An antibody Fv against a TetR-like C-terminal domain

An arginine on one of the target's helices stood out at this site, a long, positively charged side chain among leucines and acidic residues. The target was a TetR-like C-terminal domain-containing protein from Actinomycetes, possibly just one domain of it. Every structure and outcome described here was computed, and none was measured.

Target sequence: MALPDTGDLESDLRAVLRGTVAALTEPATDRLQRAITAEIQTDLVVADELVYRLLRPQLDATAARITAGVQAGQAGESVNPQLAAELLFGPVFHRWLLRTGPLDDEFADGVLAMVLAGLRPR

Starting antibody: VH: EVKLVESGGDLVKPGGSLKLSCAASGFTYNFDEMSWVRQTPDKRLEWVATIFGDGNDKYYPDSVKGRFTISRDNAKNTLYLQIDSLKSEDTAIYFCARLDWPPFQEYWGQGTSVTVSS VL: DIVMTQSPATLSVTPGDRVSLSCRASQTVLIFLHWYQQKSHESPRLLIKFASFLESGIPSRFSGSGSGSDFTLSINSVEPEDVGVYYCQNLLTVPTTFGGGTKLEIK

A model of the two together, with the target as the first chain:
């Protein structure tokens, strides 16, 4: 699945990051995601299968959108799209998992702003 | 509104081929997996193929591996199942299914009927 | 392949009864099991995801329990519209196999 490409990388990445926050803060999804996360911590074979099904598509789609942004001149050619995608979602997952503070659009926007500074063309 | 509509089911002879289609509409732009599941005349359900996001990761049970090919055209929002070397045990209603991740919402089409008979 | 075994094959009940449907996996599937309802001439409808999580839009009289290899779908007070066939599905491993189904009938 590809992310939307509206021609504006920042807007497209903001939509996906805010959407992820909205999903993780919805109570039923939150509880289900925590149950799944707990199940994968104790079985390496299960963890490999579920990480592949649950995380790889999201990371790959986001990395592909960032790659398209590089090709369109919206990000620098030295950008590592896979690392950039991980940097977008990592702080969201960390805050969600450990409950270290509010998980909301303001947090998502702050994460995005920091990552975009690293994506700028040189 | 999310909708999945299958087409392409038909009556075919053993050894024949069909290509099934599943037209998808109304999706929010989320990460997903899409699958084909068939229901045989005895009402048993059997998963027959899954494809993820960009179309590179495809999975099949041994019963159809090598004969069935799942694919997707994201520009047309269409999922396909090419079914070759058809056998009488392939007679079934074929459903298209989609799991959105997150929030783990699942959607099914209404099915298309494939009959393999002399 | 993980074999999913459902019992009973058919269950005849009166509206208002509390019923339980059994699904057993030949190997552990942890919590990675879905329950489906299929009414006559319809596609399957997801009821319960990951053993115990109710799907959006499904009435609260449905619930799921169990983990590992033994699972139960419960209907607290059966209504006439609950007639149909109920399936469980392994989601942990490929192939994601289904049980043979339990047919629920109203007397």
């Amino acid at each position: 699945m590809a992310l939307p490409d509206t021609g504006d990388l920042e807007s497209d990445l903001r939509a996906v990051l805010r959407g992820t926050v909205a999903a993780l803060t919805e109570p039923a999804t939150d509880r289900l995601q925590r149950a799944i996360t707990a199940e994968i911590q104790t079985d390496l074979v299960v963890a490999d299968e579920l990480v592949y099904r649950l995380l790889r598509p999201q990371l790959d789609a986001t990395a592909a959108r960032i790659t398209a942004g590089v090709q369109a001149g919206q990000a620098g050619e030295s950008v590592n799209p896979q690392l950039a995608a991980e940097l977008l979602f990592g702080p969201v997952f960390h805050r969600w998992l450990l409950r270290t503070g509010p998980l909301d659009d303001e947090f998502a926007d702050g994460v995005l702003a920091m990552v975009l500074a690293g994506l700028r063309p040189r | 509104e999310v909708k999945l509509v299958e087409s392409g089911g038909d009556l075919v002879k053993p050894g024949g081929s069909l290509k099934l289609s599943c037209a998808a509409s109304g999706f929010t732009y989320n990460f997903d997996e899409m699958s084909w599941v068939r229901q045989t005349p005895d009402k048993r359900l059997e998963w027959v193929a899954t494809i993820f996001g960009d179309g590179n990761d495809k999975y099949y049970p041994d019963s159809v591996k090598g004969r069935f090919t799942i694919s997707r055209d994201n520009a047309k929002n269409t999922l396909y199942l090419q079914i070759d070397s058809l056998k009488s045990e392939d007679t079934a209603i074929y459903f298209c299914a989609r799991l959105d991740w997150p929030p783990f919402q699942e959607y099914w089409g209404q099915g298309t009927s494939v009959t393999v008979s002399s | 392949d993980i074999v999913m075994t459902q019992s009973p094959a058919t269950l005849s009940v009166t509206p208002g009864d509390r019923v339980s449907l059994s699904c057993r996996a030949s190997q552990t599937v942890l919590i990675f099991l879905h329950w489906y309802q299929q009414k006559s001439h319809e596609s399957p409808r997801l009821l319960i995801k990951f053993a115990s999580f109710l799907e959006s839009g499904i009435p609260s009289r449905f619930s799921g329990s169990g983990s590992g290899s033994d699972f139960t779908l419960s209907i607290n007070s059966v209504e006439p519209e609950d007639v149909g066939v109920y399936y469980c599905q392994n989601l942990l491993t490929v192939p994601t196999t289904f049980g043979g189904g339990t047919k629920l009938e109203i007397k």

Numbering runs sequentially along each chain. Antibody residues are marked heavy or light, and unmarked ones belong to the target. That arginine, Arg53, began in a salt bridge with heavy Glu33, while aromatic residues from both chains covered Leu32, Ile36 and Leu54. Each variant was made from the running best and compared with it.

1. Tryptophan in place of heavy Phe31, in CDR-H1, left predicted binding about the same and was not kept. The larger ring still touched Leu3, Gln58 and Ala61, trading Val16 for Ala2 and Pro57, while heavy Gly53 lost a backbone hydrogen bond to Met1. Either aromatic seemed to suit this surface.

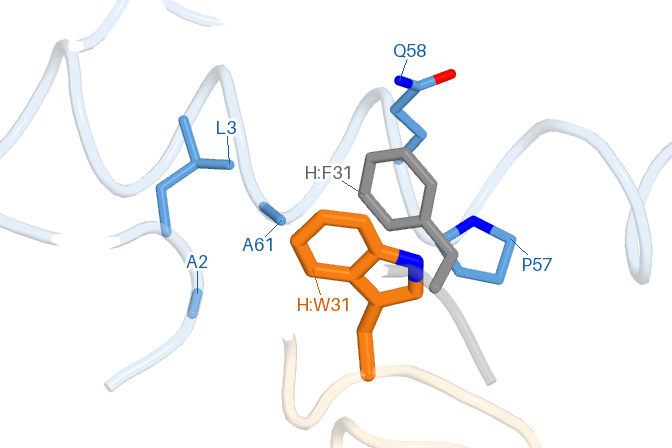
Tryptophan in place of heavy Phe31, with the old side chain gray, the new one orange, and the target's Ala2, Leu3, Pro57, Gln58 and Ala61 blue. Here and below, any dashes link polar atoms that lie close in one sampled model; the text goes by what most predictions agree on, which may be fewer bonds.

2. Arginine in place of heavy Phe104, in CDR-H3, was a predicted loss and was dropped. The phenylalanine had rested on Leu32, Ile36 and Leu54, and the variant could not be placed reliably on the target. A charge was probably a poor match for that hydrophobic patch.

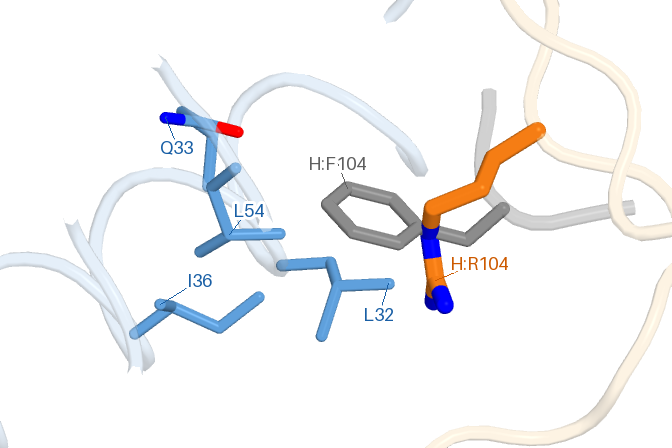
Arginine in place of heavy Phe104, laid onto the earlier pose beside Leu32, Gln33, Ile36 and Leu54.

3. With proline in place of light Val94, in CDR-L3, the antibody was predicted to bind more tightly, and this became the running best. Neither residue held a steady target contact. However, heavy Trp101 moved from Gln33 to Arg53, and the backbone of light Leu92 gained a hydrogen bond to that arginine. Proline may have helped indirectly by restraining the loop.

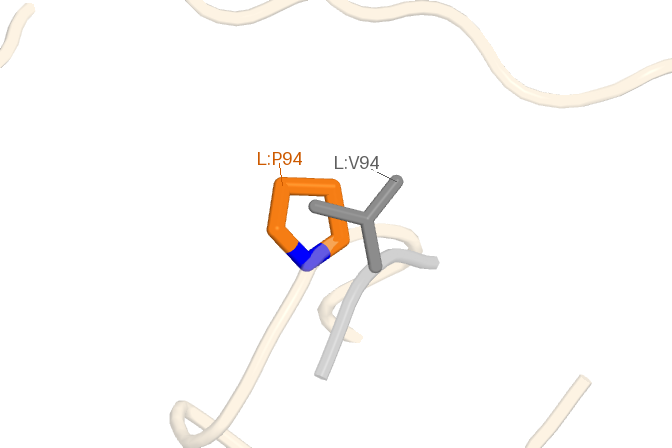
Proline in place of light Val94, with no target residue close enough to draw.

4. Asparagine in place of heavy Asp54, with tyrosines in place of light Ile31 and light Leu92, gave a large predicted loss and was discarded. The aspartate had only grazed Met1, but the isoleucine had fitted against Ala35, Ile36 and Glu39, and the leucine against Val46. No trustworthy pose emerged. The bulkier rings may have crowded the helices, though no single substitution could be blamed.

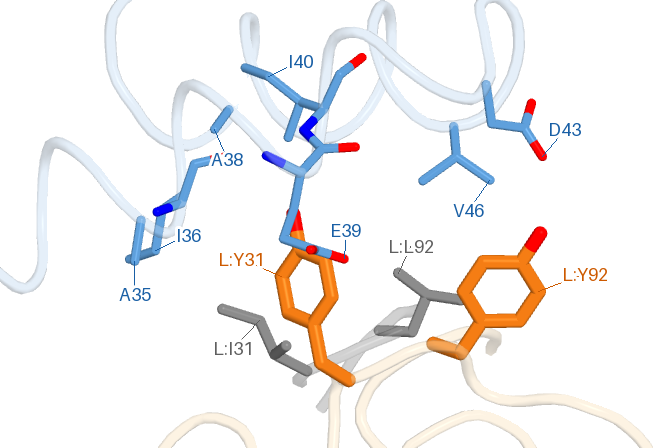
Tyrosines in place of light Ile31 and light Leu92, laid onto the earlier pose near Ala35, Ile36, Glu39 and Val46.

5. Leucine in place of heavy Phe104 was expected to hurt, so the phenylalanine stayed. The ring had spanned Thr29, Leu32, Gln33, Ile36 and Leu54, whereas leucine reached only Leu32. Together with the arginine result, this suggested that the patch needed a side chain both nonpolar and broad.

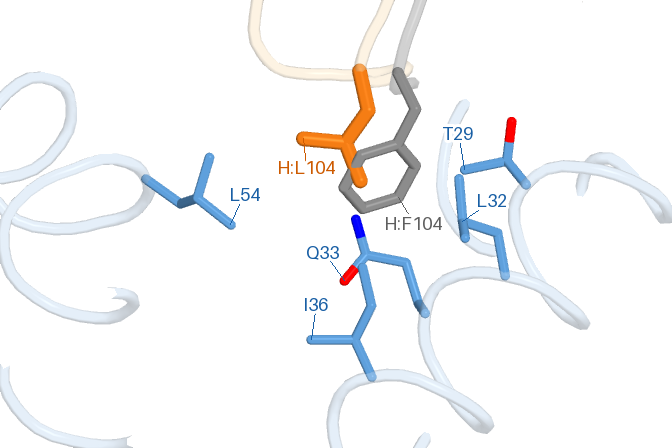
Leucine in place of heavy Phe104, with Thr29, Leu32, Gln33, Ile36 and Leu54.

6. Glutamine in place of heavy Pro102, in CDR-H3, brought a predicted gain and was carried forward. Proline had merely brushed Thr29 and Gln33, while glutamine reached Phe93. The whole pose shifted, with heavy Thr28 hydrogen bonding to the Leu3 backbone and heavy Tyr29 meeting Arg65. The benefit could have come from this reseating as much as from the new side chain.

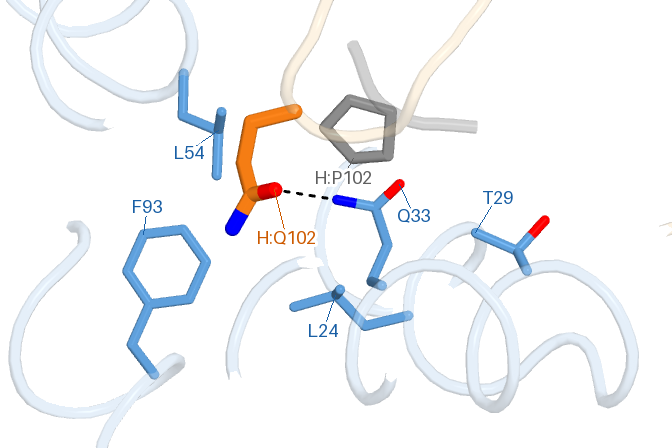
Glutamine in place of heavy Pro102, with Leu24, Thr29, Gln33, Leu54 and Phe93.

7. Lysine in place of heavy Phe31, tyrosine in place of heavy Phe52 and leucine in place of heavy Phe104 made a variant predicted to bind far more weakly, and it was set aside. The original residues had respectively covered Asp60, Ala61 and Ala64, leaned on Tyr52 and Arg53, and made a backbone hydrogen bond to Gln33. Their replacements had no dependable pose. The leucine had been unfavorable before, but its share here was unknown.

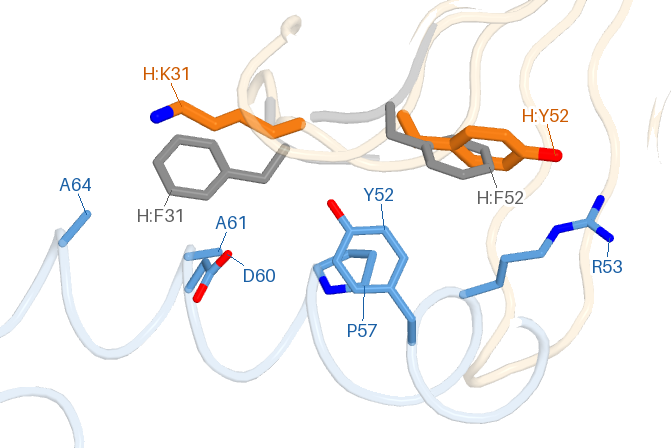
Lysine in place of heavy Phe31 and tyrosine in place of heavy Phe52, laid onto the earlier pose near Tyr52, Arg53, Asp60, Ala61 and Ala64.

8. Glutamate in place of light Pro94 was a predicted loss, and the proline remained. Proline had just touched Arg53, while glutamate found no steady partner. Heavy Thr28 and heavy Tyr29 also let go of Leu3 and Arg65. Repulsion from nearby Glu49, or a less restrained loop, could have been responsible.

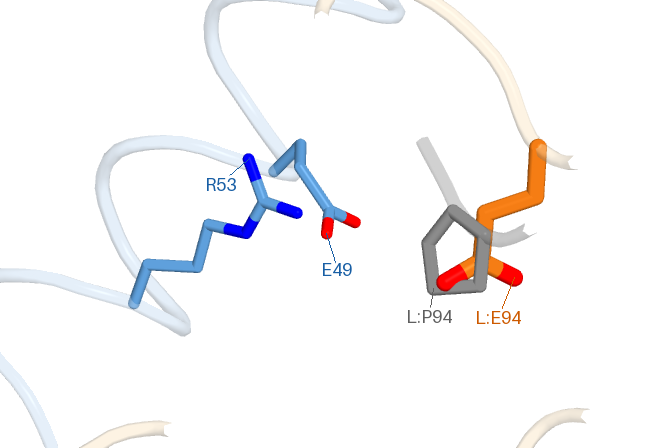
Glutamate in place of light Pro94, with Glu49 and Arg53.

9. Valine in place of heavy Phe27, in CDR-H1, made little predicted difference and was not adopted. The ring's contact with Ala2 disappeared, as did the same Leu3 and Arg65 contacts lost in the previous variant. These were apparently dispensable, and so an unlikely explanation for the glutamate's cost.

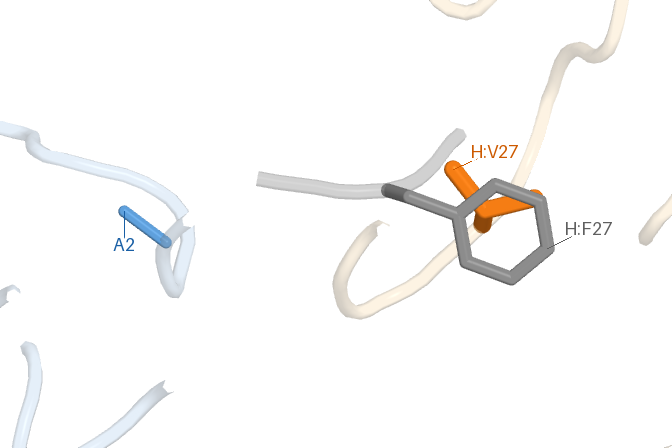
Valine in place of heavy Phe27, with Ala2.

10. Asparagine in place of heavy Tyr59, in CDR-H2, was expected neither to help nor to hurt, and the running best stood. Tyrosine had hardly reached Glu49, and asparagine held no steady contact. The Leu3 and Arg65 contacts again went, as heavy Tyr29 picked up Met1 and Pro57. Position 59 seemed peripheral in this pose.

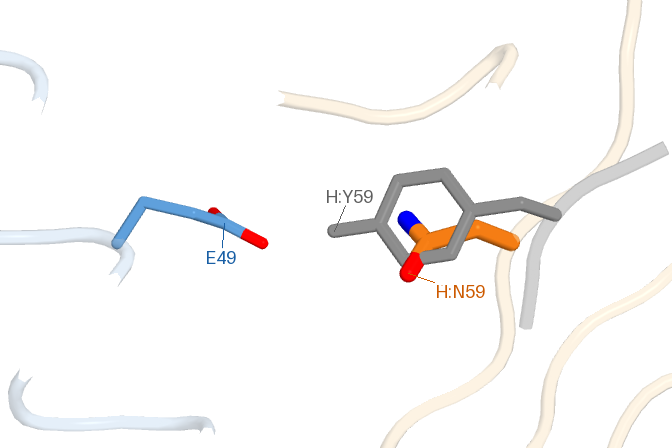
Asparagine in place of heavy Tyr59, with Glu49.

11. Isoleucine in place of heavy Tyr29, serine in place of heavy Asp57 and arginine in place of light Leu30 were together expected to help, and all were kept. In CDR-L1, leucine had simply lain against Glu39, but arginine formed salt bridges with Glu39 and Asp43 and a hydrogen bond to Thr42. Isoleucine gave up the tyrosine's contacts with Leu3, Asp5, Ala61, Ala64 and Arg65, while heavy Thr28, heavy Asn30 and heavy Asp32 gained hydrogen bonds to the Met1 backbone. Serine lost only a faint touch on Tyr52. The charge pairing looked favorable, but this variant could not apportion the credit.

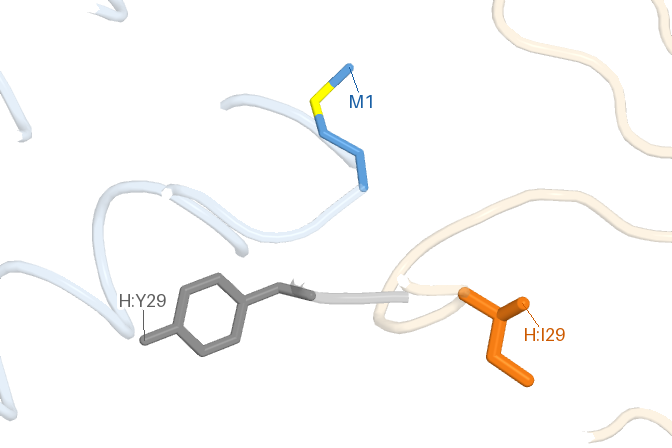
Isoleucine in place of heavy Tyr29, with the old binder laid onto the new pose beside Met1.

12. With proline in place of heavy Phe31, the antibody was predicted to bind more weakly, so the substitution was dropped. Proline retained Pro57 and Ala61 and added Gln58, but lost Asp60 and Ala64. The new hydrogen bonds to Met1 also vanished. A small, rigid residue probably covered this helix less well and may have reshaped the loop.

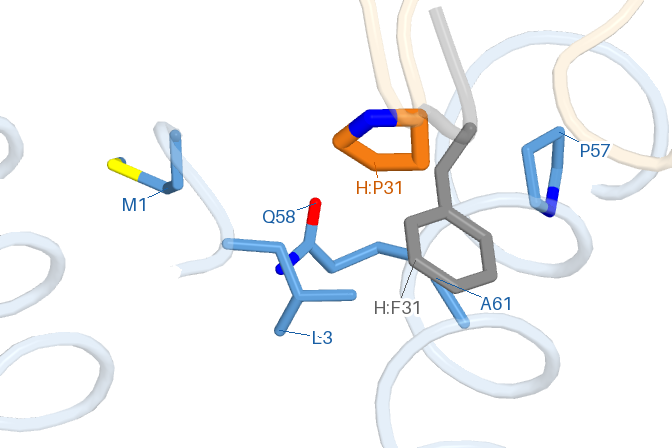
Proline in place of heavy Phe31, with Met1, Leu3, Pro57, Gln58 and Ala61.

13. Tryptophan in place of heavy Phe31, in this newer background, left the prediction essentially unchanged and was not retained. It covered Pro57, Asp60, Ala61 and Ala64 just as phenylalanine had. The CDR-H1 hydrogen bonds to Met1 were lost here too, though heavy Asp100 supplied one instead. The contrast with proline pointed toward aromatic coverage as the useful feature.

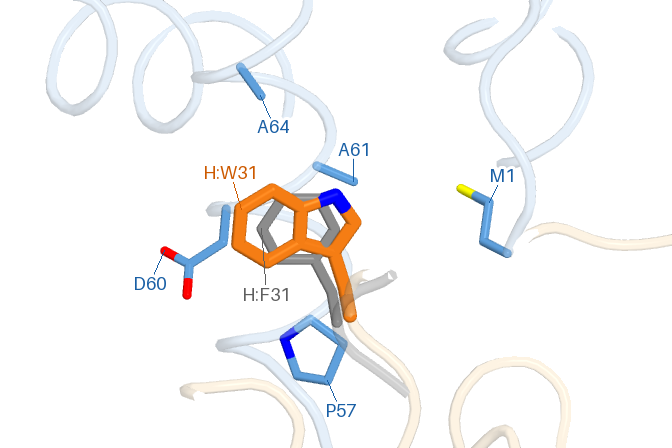
Tryptophan in place of heavy Phe31, with Met1, Pro57, Asp60, Ala61 and Ala64.

14. Leucine in place of heavy Phe52, lysine in place of light Pro94 and arginine in place of light Pro95 produced a predicted gain and a new running best. Where proline had skimmed Glu49, lysine formed a salt bridge with it and lay along Arg53. Leucine surrendered the contact with Tyr52, and position 95 had no steady partner before or after. The lysine was a plausible contributor, consistent with glutamate's poor showing there, but was never tested alone.

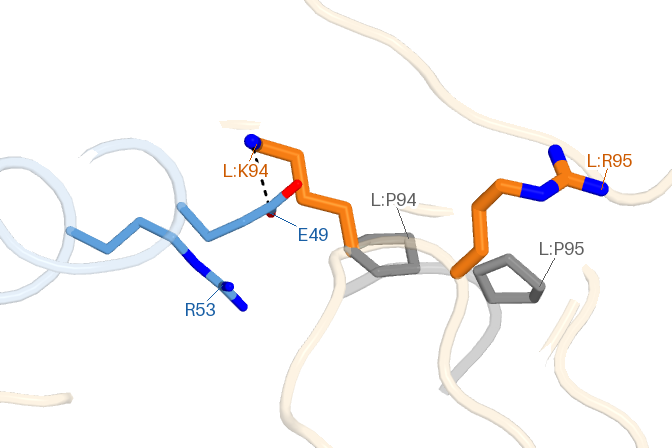
Lysine in place of light Pro94 and arginine in place of light Pro95, with Glu49 and Arg53.

15. Leucine in place of light Arg30, restoring the original residue, was expected to hurt, and the arginine stayed. Leucine touched only Val46, forfeiting the salt bridges to Glu39 and Asp43 and the hydrogen bond to Thr42. This reversal isolated the arginine's value and suggested that the acidic patch favored a positive partner.

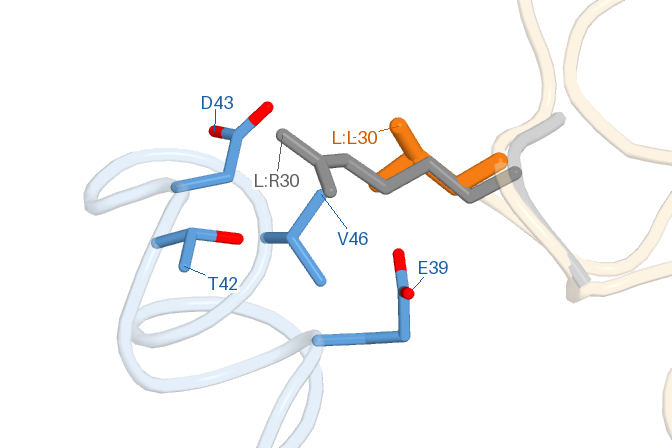
Leucine in place of light Arg30, with Glu39, Thr42, Asp43 and Val46.

16. Alanine in place of heavy Gly53, in CDR-H2, ended in a predicted loss and was not kept. Glycine had made no steady contact. Alanine reached Pro57, but heavy Thr28 and heavy Asn30 lost their backbone hydrogen bonds to Met1. Because those bonds had been lost before without a net cost, crowding or loop strain may also have mattered.

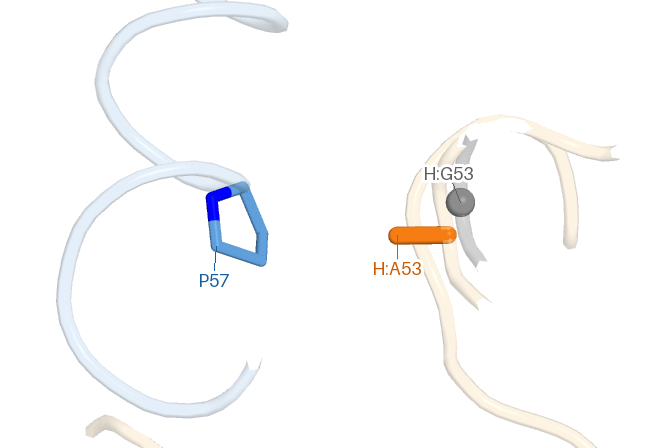
Alanine in place of heavy Gly53, with Pro57.

The best design overall was variant 14, with a confidently modelled interface and a large predicted gain over the start. It carried heavy Ile29, Leu52, Ser57 and Gln102, and light Arg30, Lys94 and Arg95.

Final antibody: VH: EVKLVESGGDLVKPGGSLKLSCAASGFTINFDEMSWVRQTPDKRLEWVATILGDGNSKYYPDSVKGRFTISRDNAKNTLYLQIDSLKSEDTAIYFCARLDWQPFQEYWGQGTSVTVSS VL: DIVMTQSPATLSVTPGDRVSLSCRASQTVRIFLHWYQQKSHESPRLLIKFASFLESGIPSRFSGSGSGSDFTLSINSVEPEDVGVYYCQNLLTKRTTFGGGTKLEIK

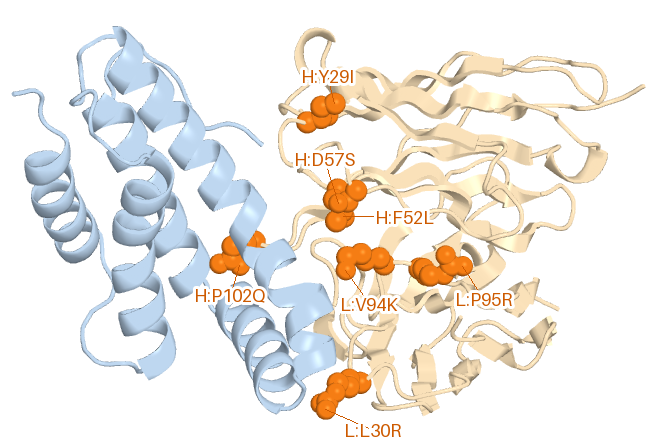
The final complex, with the target pale blue, the binder pale orange, and side chains that differ from the start as orange spheres.

So what did this target want? The predictions favored positive side chains facing its acidic residues: arginine at light 30 for Glu39 and Asp43 and, less certainly, lysine at light 94 for Glu49. Arg53 remained paired with heavy Glu33 and flanked by heavy Trp101, which also covered Leu50 and Leu54.

They also favored broad nonpolar side chains on the helices. Phenylalanine or tryptophan served at heavy 31, over Pro57, Ala61 and Ala64. Light Phe32, Phe50 and Phe53, never varied, covered the stretch from Arg31 to Leu50. Phenylalanine was preferred at heavy 104, although that evidence predated the shift in pose, and glutamine outdid proline at heavy 102.

The substitutions to avoid, by these predictions, were proline at heavy 31, alanine at heavy 53, arginine or leucine at heavy 104, leucine at light 30 and glutamate at light 94. Tyrosines at light 31 and 92 were suspect only as part of a combination.